# Mutating a minibinder against a HipA-like protein

The surface this binder covers, on a HipA-like protein from Saprospira grandis, is a patchwork of helices and loops. It offers aromatic and aliphatic side chains, stretches of exposed backbone, and charges of both signs. The binder is a 69-residue miniprotein that lays three helices and their connecting loops across it.

Target sequence: MRKATVLFKGEEAADIWQEKDGSFGFRYRDAWFADPLRPSIIFRMPKSQQEYRSEHLFAYFFSILPEGGFRKRLCRDLKIDEDDDFGLLLRLAVEDATGAITLKDVEDV

Starting binder: QVYDEDLVDDFSSEEFRQFLRLYQQFFAEFIRENPDELGGDEGSQRAFYRRARREAFNRAMARYLELLQ

Structure prediction before any mutation:
Amino acid sequence: MRKATVLFKGEEAADIWQEKDGSFGFRYRDAWFADPLRPSIIFRMPKSQQEYRSEHLFAYFFSILPEGGFRKRLCRDLKIDEDDDFGLLLRLAVEDATGAITLKDVEDV
Amino acid sequence: QVYDEDLVDDFSSEEFRQFLRLYQQFFAEFIRENPDELGGDEGSQRAFYRRARREAFNRAMARYLELLQ
Repeated sequence: MRKATVLFKGEEAADIWQEKDGSFGFRYRDAWFADPLRPSIIFRMPKSQQEYRSEHLFAYFFSILPEGGFRKRLCRDLKIDEDDDFGLLLRLAVEDATGAITLKDVEDV
Repeated sequence: QVYDEDLVDDFSSEEFRQFLRLYQQFFAEFIRENPDELGGDEGSQRAFYRRARREAFNRAMARYLELLQ
């Protein structure tokens, strides 16, 4: 299982992970979920539900990944399989280069 | 200006790392310049990020090709 903490403007808001079977999970942290003043950080995954599951990487996170020839070269240089969307996401989003939402504390369990 | 993504195949590993840093800088800059685009529906967000990726690539390539002169 690969896992990371999802930050919103530097604050811990959620966890995102990939199961051993390749499926994905996203879960708002209890404190963030319970606080009505904390926003839903992703439009299609609002706080009306604390946990989301999907067979595929959630659309928001997939949308920020490179495609095409740039992706091919990037994956080759980083030694990440081109089909490994989550691996690429973890590599790119750990740095504070994607705006309000970033990832940290990447774990491979 | 629009650049072919395959131009990165001509870069050495070091050149590609330099290009990648420029790409990430321009991508982050584009996101910060357009904060209102982050609140739309899924289709709007996908379109916005597609524009961000394309713009960041083109700006990074333009800047990097200038540095090679």

Every structure and binding outcome here comes from a predictive model, and none is measured. Each trial mutates the baseline, meaning the best design so far, and is compared with it. Mutations always refer to the binder.

## Trial 1: Q45E

Q: Q45, in helix 3, rests against the target's F43. What happens if its amide becomes a carboxylate?

A: The mutation is computed to be favorable and enters the baseline. E45 trades that contact for a salt bridge with target R44, and the backbone of binder G40 gains a hydrogen bond to the same arginine. A negative charge probably suits this positive spot.

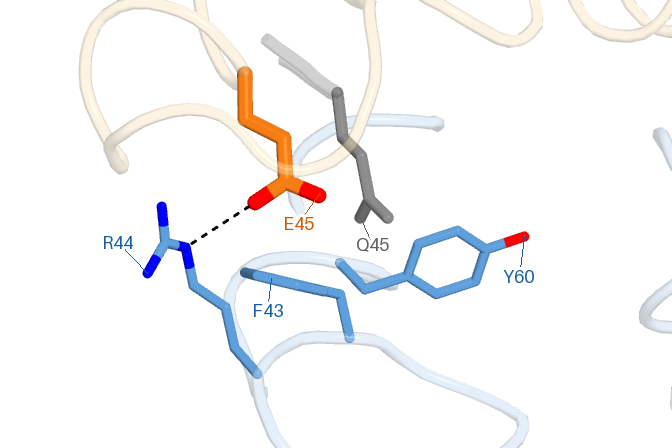
Q45E beside target F43, R44 and Y60, with the old side chain gray, the new one orange and the target's residues blue. In every panel, a dashed line is a polar contact in that particular model; some don't hold up in repeat predictions, and the text doesn't count them.

## Trial 2: D41Y and R53G

Q: Loop residue D41 hydrogen-bonds through its backbone to target R44. R53, in helix 3, hydrogen-bonds to the backbone of target S63 and L65 and forms a salt bridge with E67. How do tyrosine and glycine fare in their places?

A: The pair ranks lower and is dropped. Neither new residue keeps a steady target contact. Losing the arginine's polar network is a plausible cause, although D41Y may contribute.

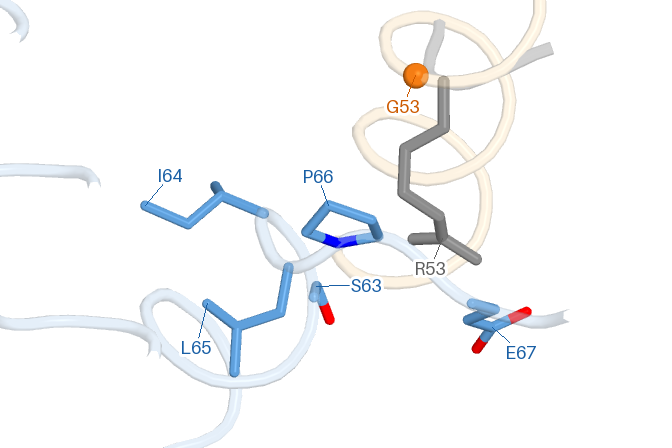
R53G with target residues S63 through E67.

## Trial 3: I31V and P35R

Q: Neither I31 nor P35, both in helix 2, has a steady contact with the target. Does changing them to valine and arginine matter?

A: This design comes out ahead in the prediction, and both mutations carry forward. The new residues also lack steady contacts. Around target R44, binder E42 gains packing while the D41 hydrogen bond and E45 salt bridge disappear. These contacts do not explain the gain, and neither mutation can be credited alone.

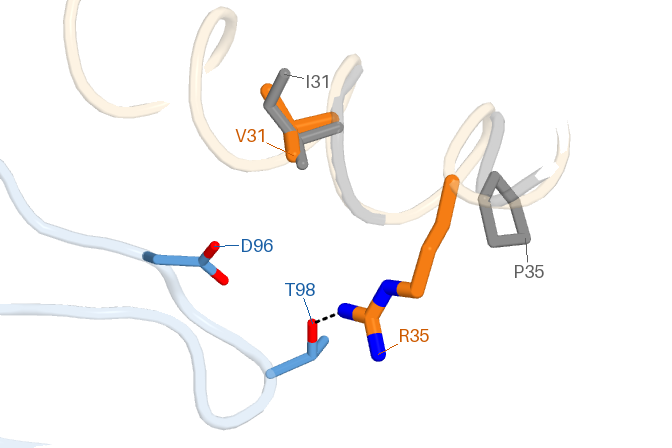
I31V and P35R, shown with target D96 and T98.

## Trial 4: Y49E

Q: The ring of Y49, in helix 3, lies against target Y60, S63 and I64. What does glutamate do here?

A: Y49E is predicted to be strongly deleterious and is discarded. The binder can no longer be placed reliably on the target. A smaller, charged side chain is probably a poor cover for this largely hydrophobic patch.

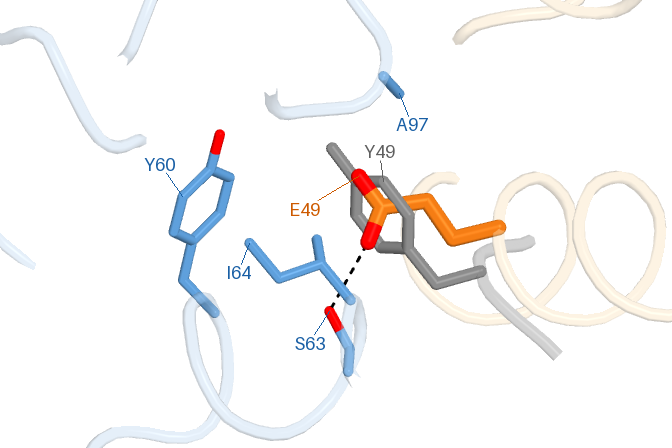
Y49E with target Y60, S63, I64 and A97.

## Trial 5: F27I

Q: F27, in helix 2, leans on target I64. How does isoleucine, another hydrophobic residue, compare?

A: The variant ranks far lower, so F27 stays. I27 only grazes target S63 and I64, and binder E5 loses its contacts with target F70. The shorter, branched side chain seems to lack the reach of the ring.

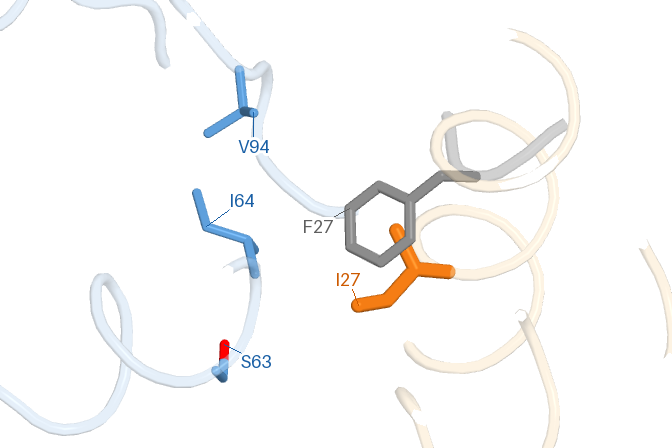
F27I with target S63, I64 and V94.

## Trial 6: R32K

Q: R32, in helix 2, just brushes target T98. What follows from exchanging it for lysine?

A: The swap is predicted to be neutral, and the baseline keeps R32. K32 has no steady target contact. With the charge preserved and so little contact at stake, the two residues appear interchangeable.

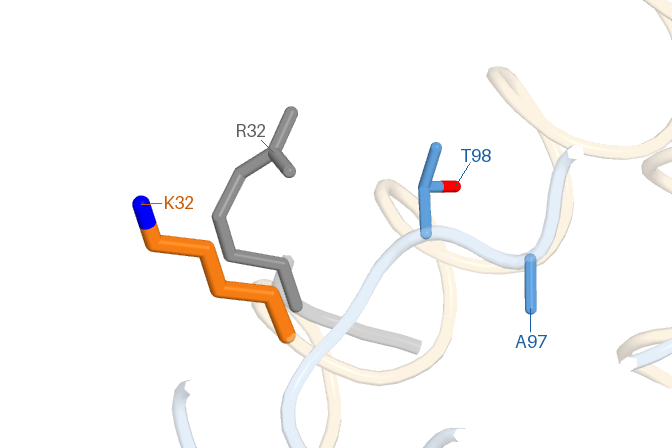
R32K near target A97 and T98.

## Trial 7: F19M and Y23S

Q: F19 and Y23 sit a turn apart in helix 2, both against target F70. What if they become methionine and serine?

A: The result is expected to be a much weaker binder and is set aside. Both new residues still touch F70, but the binder shifts, and its E5 loses hold of target G69 and F70. The aromatic rings probably help fix the binder's position, though their separate roles are untested.

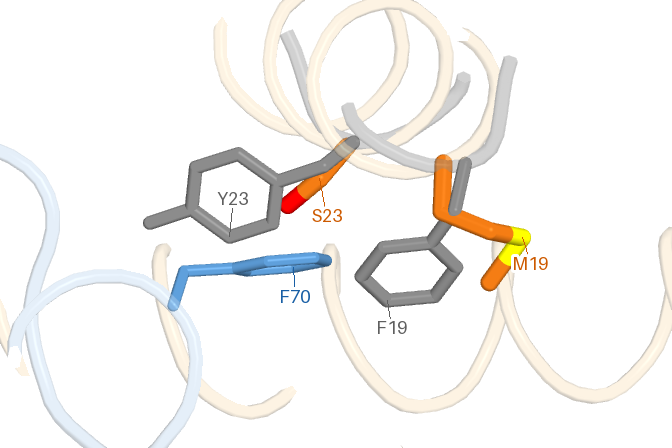
F19M and Y23S around target F70, with the two binders superimposed.

## Trial 8: D9F

Q: In the baseline, D9 of helix 1 forms a salt bridge with target R76. How does phenylalanine fare there?

A: It is computed to be highly unfavorable, and D9 remains. The model finds no dependable binding arrangement. The likely problem is that a bulky, nonpolar ring replaces the arginine's charge partner.

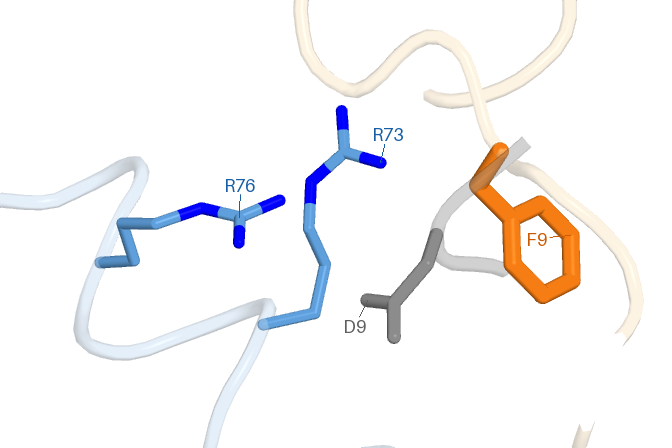
D9F with target R73 and R76, the variant overlaid on the baseline.

## Trial 9: E5K and R35Q

Q: E5, in helix 1, nestles against target G69 and F70 and hydrogen-bonds to their backbone, while R35 has no steady contact. What do lysine and glutamine bring?

A: Together they come out far behind in the prediction, and neither is kept. K5 merely skims target E67, and Q35 makes no steady contact. Lysine cannot accept hydrogen bonds from backbone NH groups as a carboxylate can, which may explain the loss, but R35Q could share responsibility.

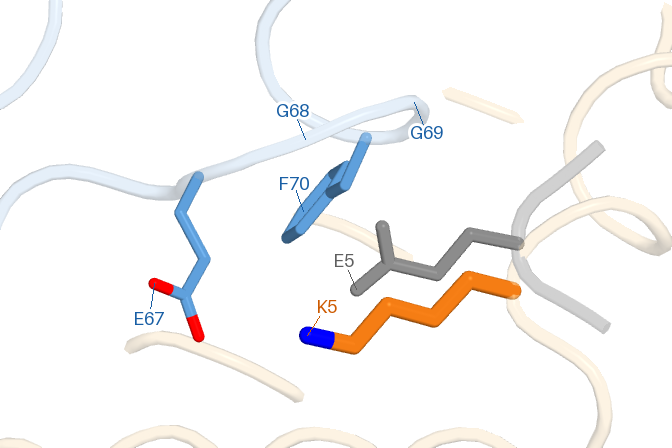
E5K with target E67, G68, G69 and F70.

## Trial 10: E45L

Q: By now E45 only lightly touches target R44 and Y60. What happens with leucine?

A: This mutation ranks lower, leaving E45 in place. L45 settles against Y60, but binder E42 loses its packing with R44. Since glutamate outranks both glutamine and leucine, charge near R44 may help even without a steady salt bridge.

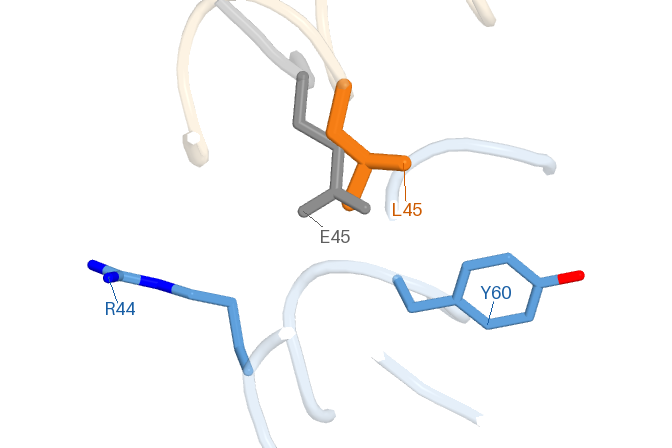
E45L with target R44 and Y60.

## Trial 11: F27P and R53F

Q: F27 contacts target I64, and R53 bonds to target S63, L65 and E67. How does the design respond to proline at 27 and phenylalanine at 53?

A: The combination is predicted to be severely deleterious and is rejected. P27 touches target A97, and F53 lies against I64 and A97. The new packing apparently cannot replace the original ring and polar bonds, and proline may distort helix 2. The two effects cannot be separated.

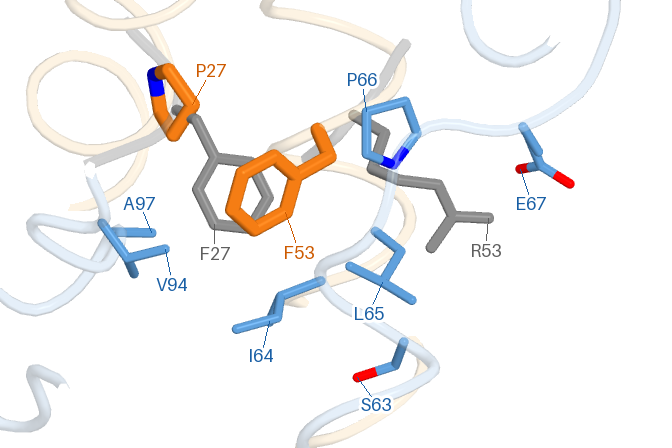
F27P and R53F with target S63 through E67, V94 and A97.

## Trial 12: R32Y and D41Y

Q: R32 has only a glancing contact with target T98, as D41 does with target R44. What if both become tyrosine?

A: The design ranks much lower, and the baseline stands. Each tyrosine makes the same faint contact as its predecessor, while binder E5 loses its hydrogen bond to the backbone of target F70. The contacts do not account for so large a drop.

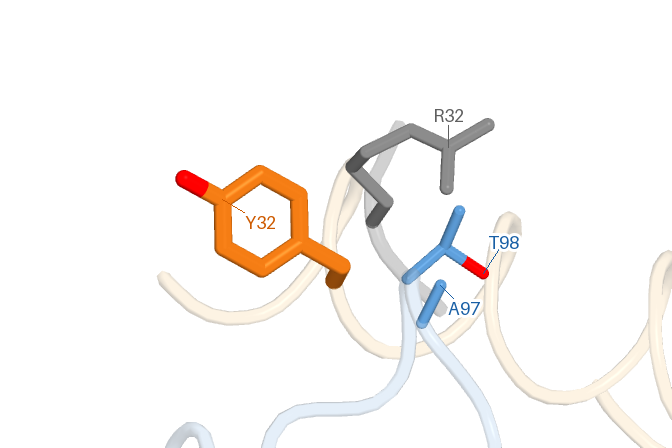
R32Y near target A97 and T98.

## Trial 13: F16Y and Q24L

Q: In helix 2, F16 fits against target F70, R73 and L74, and Q24 hydrogen-bonds to the backbone of target L92. What comes of tyrosine at 16 and leucine at 24?

A: A far weaker binder is expected, so both mutations are dropped. No trustworthy placement on the target emerges. The added hydroxyl may crowd a snug site, and leucine cannot make glutamine's hydrogen bond. Either or both could be responsible.

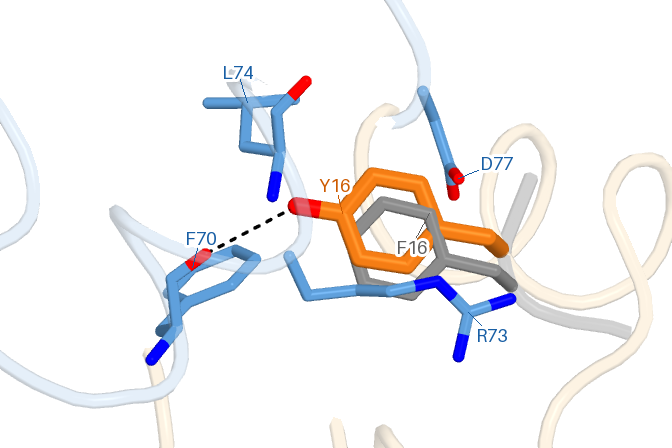
F16Y with target F70, R73, L74 and D77.

## Trial 14: G40F

Q: G40, in the loop before helix 3, has marginal contact with target F43 and R44. What does adding a phenyl ring do?

A: The variant ranks about level with the baseline and is not adopted. F40 does lie against target F43, so an added contact need not be a gain. Perhaps the packing is offset by lost glycine flexibility.

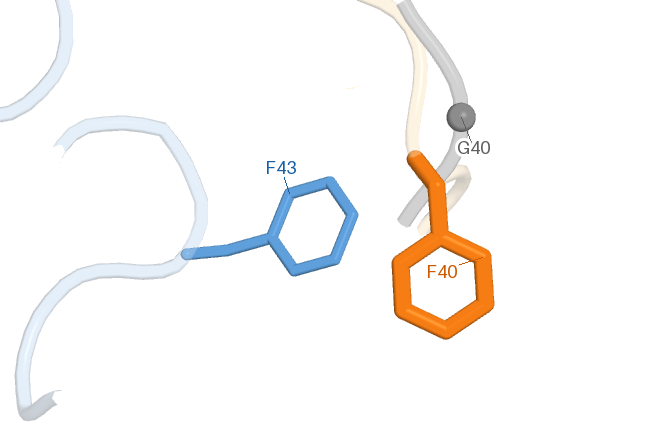
G40F beside target F43.

## Trial 15: F11W

Q: F11, in the loop after helix 1, hydrogen-bonds through its backbone to target R73. How does the larger tryptophan compare?

A: F11W is computed to be unfavorable, and phenylalanine stays. W11 keeps the bond, and the backbone of binder D9 even gains bonds to target R73 and R76. The contacts leave this outcome unexplained, though the larger ring might fit less well within the binder.

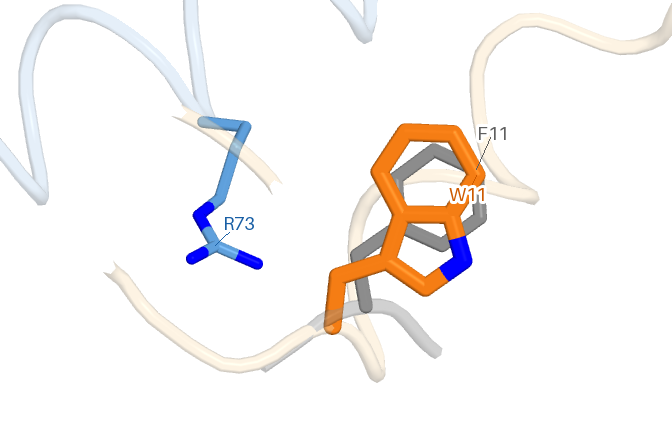
F11W beside target R73.

## Trial 16: Y49F and E66R

Q: Y49 covers target Y60, S63 and I64, while E66, farther along helix 3, has no steady contact. What happens with phenylalanine and arginine?

A: The pair is predicted to be beneficial and becomes the baseline. F49 covers the same residues, R66 has no steady contact, and binder E45 now rests against target Y60. A ring without the hydroxyl may suit this hydrophobic patch, consistent with the poor showing of Y49E, but E66R could also supply the gain.

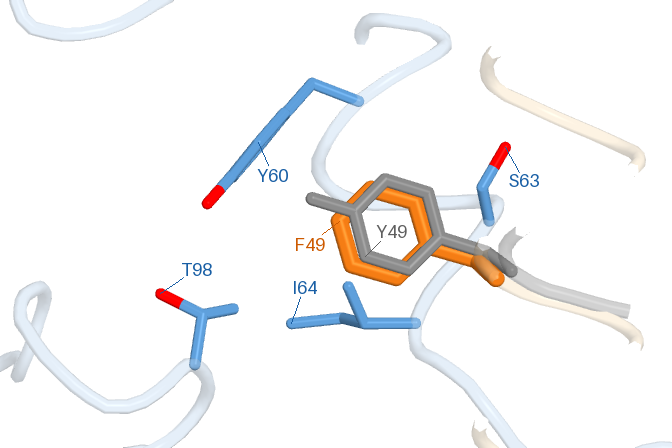
Y49F with target Y60, S63, I64 and T98.

## The resulting design

The best design carries I31V, P35R, Q45E, Y49F and E66R, and it ranks far higher than the start. Its interface is predicted with confidence and includes a hydrogen bond from binder R35 to the backbone of target T98.

Final binder: QVYDEDLVDDFSSEEFRQFLRLYQQFFAEFVRENRDELGGDEGSERAFFRRARREAFNRAMARYLRLLQ

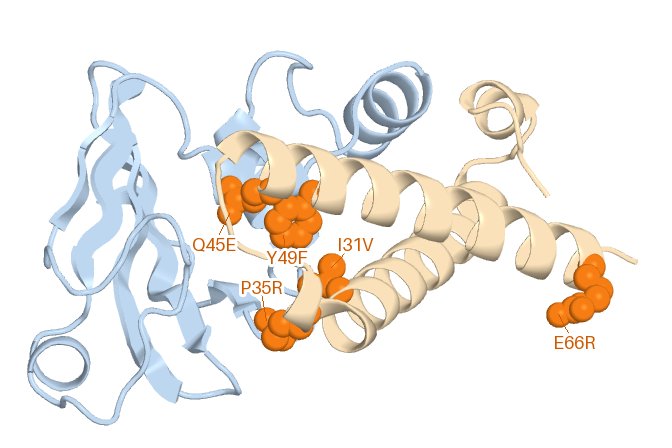
The final complex, with the target pale blue, the binder pale orange and the side chains that differ from the start as orange spheres.

## What this target wants

The predictions favor aromatic rings over the target's hydrophobic patches. Binder F16, F19, Y23 and F57 surround target F70, while binder F27 and F49 cover target I64. The evidence is most direct at 27 and 49, where single mutations away from a ring are very costly. Positions 16, 19 and 23 change only in pairs, and 57 is untested.

Around these rings, the predictions favor matched polar groups: aspartate at binder position 9 for target R76, and glutamate at 45, alongside binder E42, near target R44. Less directly, they support binder E5 at the target's G69 and F70 backbone, binder Q24 at target L92, and binder R53 at target S63, L65 and E67. The binder's backbone at 8, 11 and 12 holds target R73.

The changes to avoid are shrinking the interface rings, putting a charge at 49, and trading the acids at 9 or 45 for hydrophobic residues. Extra bulk at 11 or 40 brings no predicted benefit, even when it adds contacts.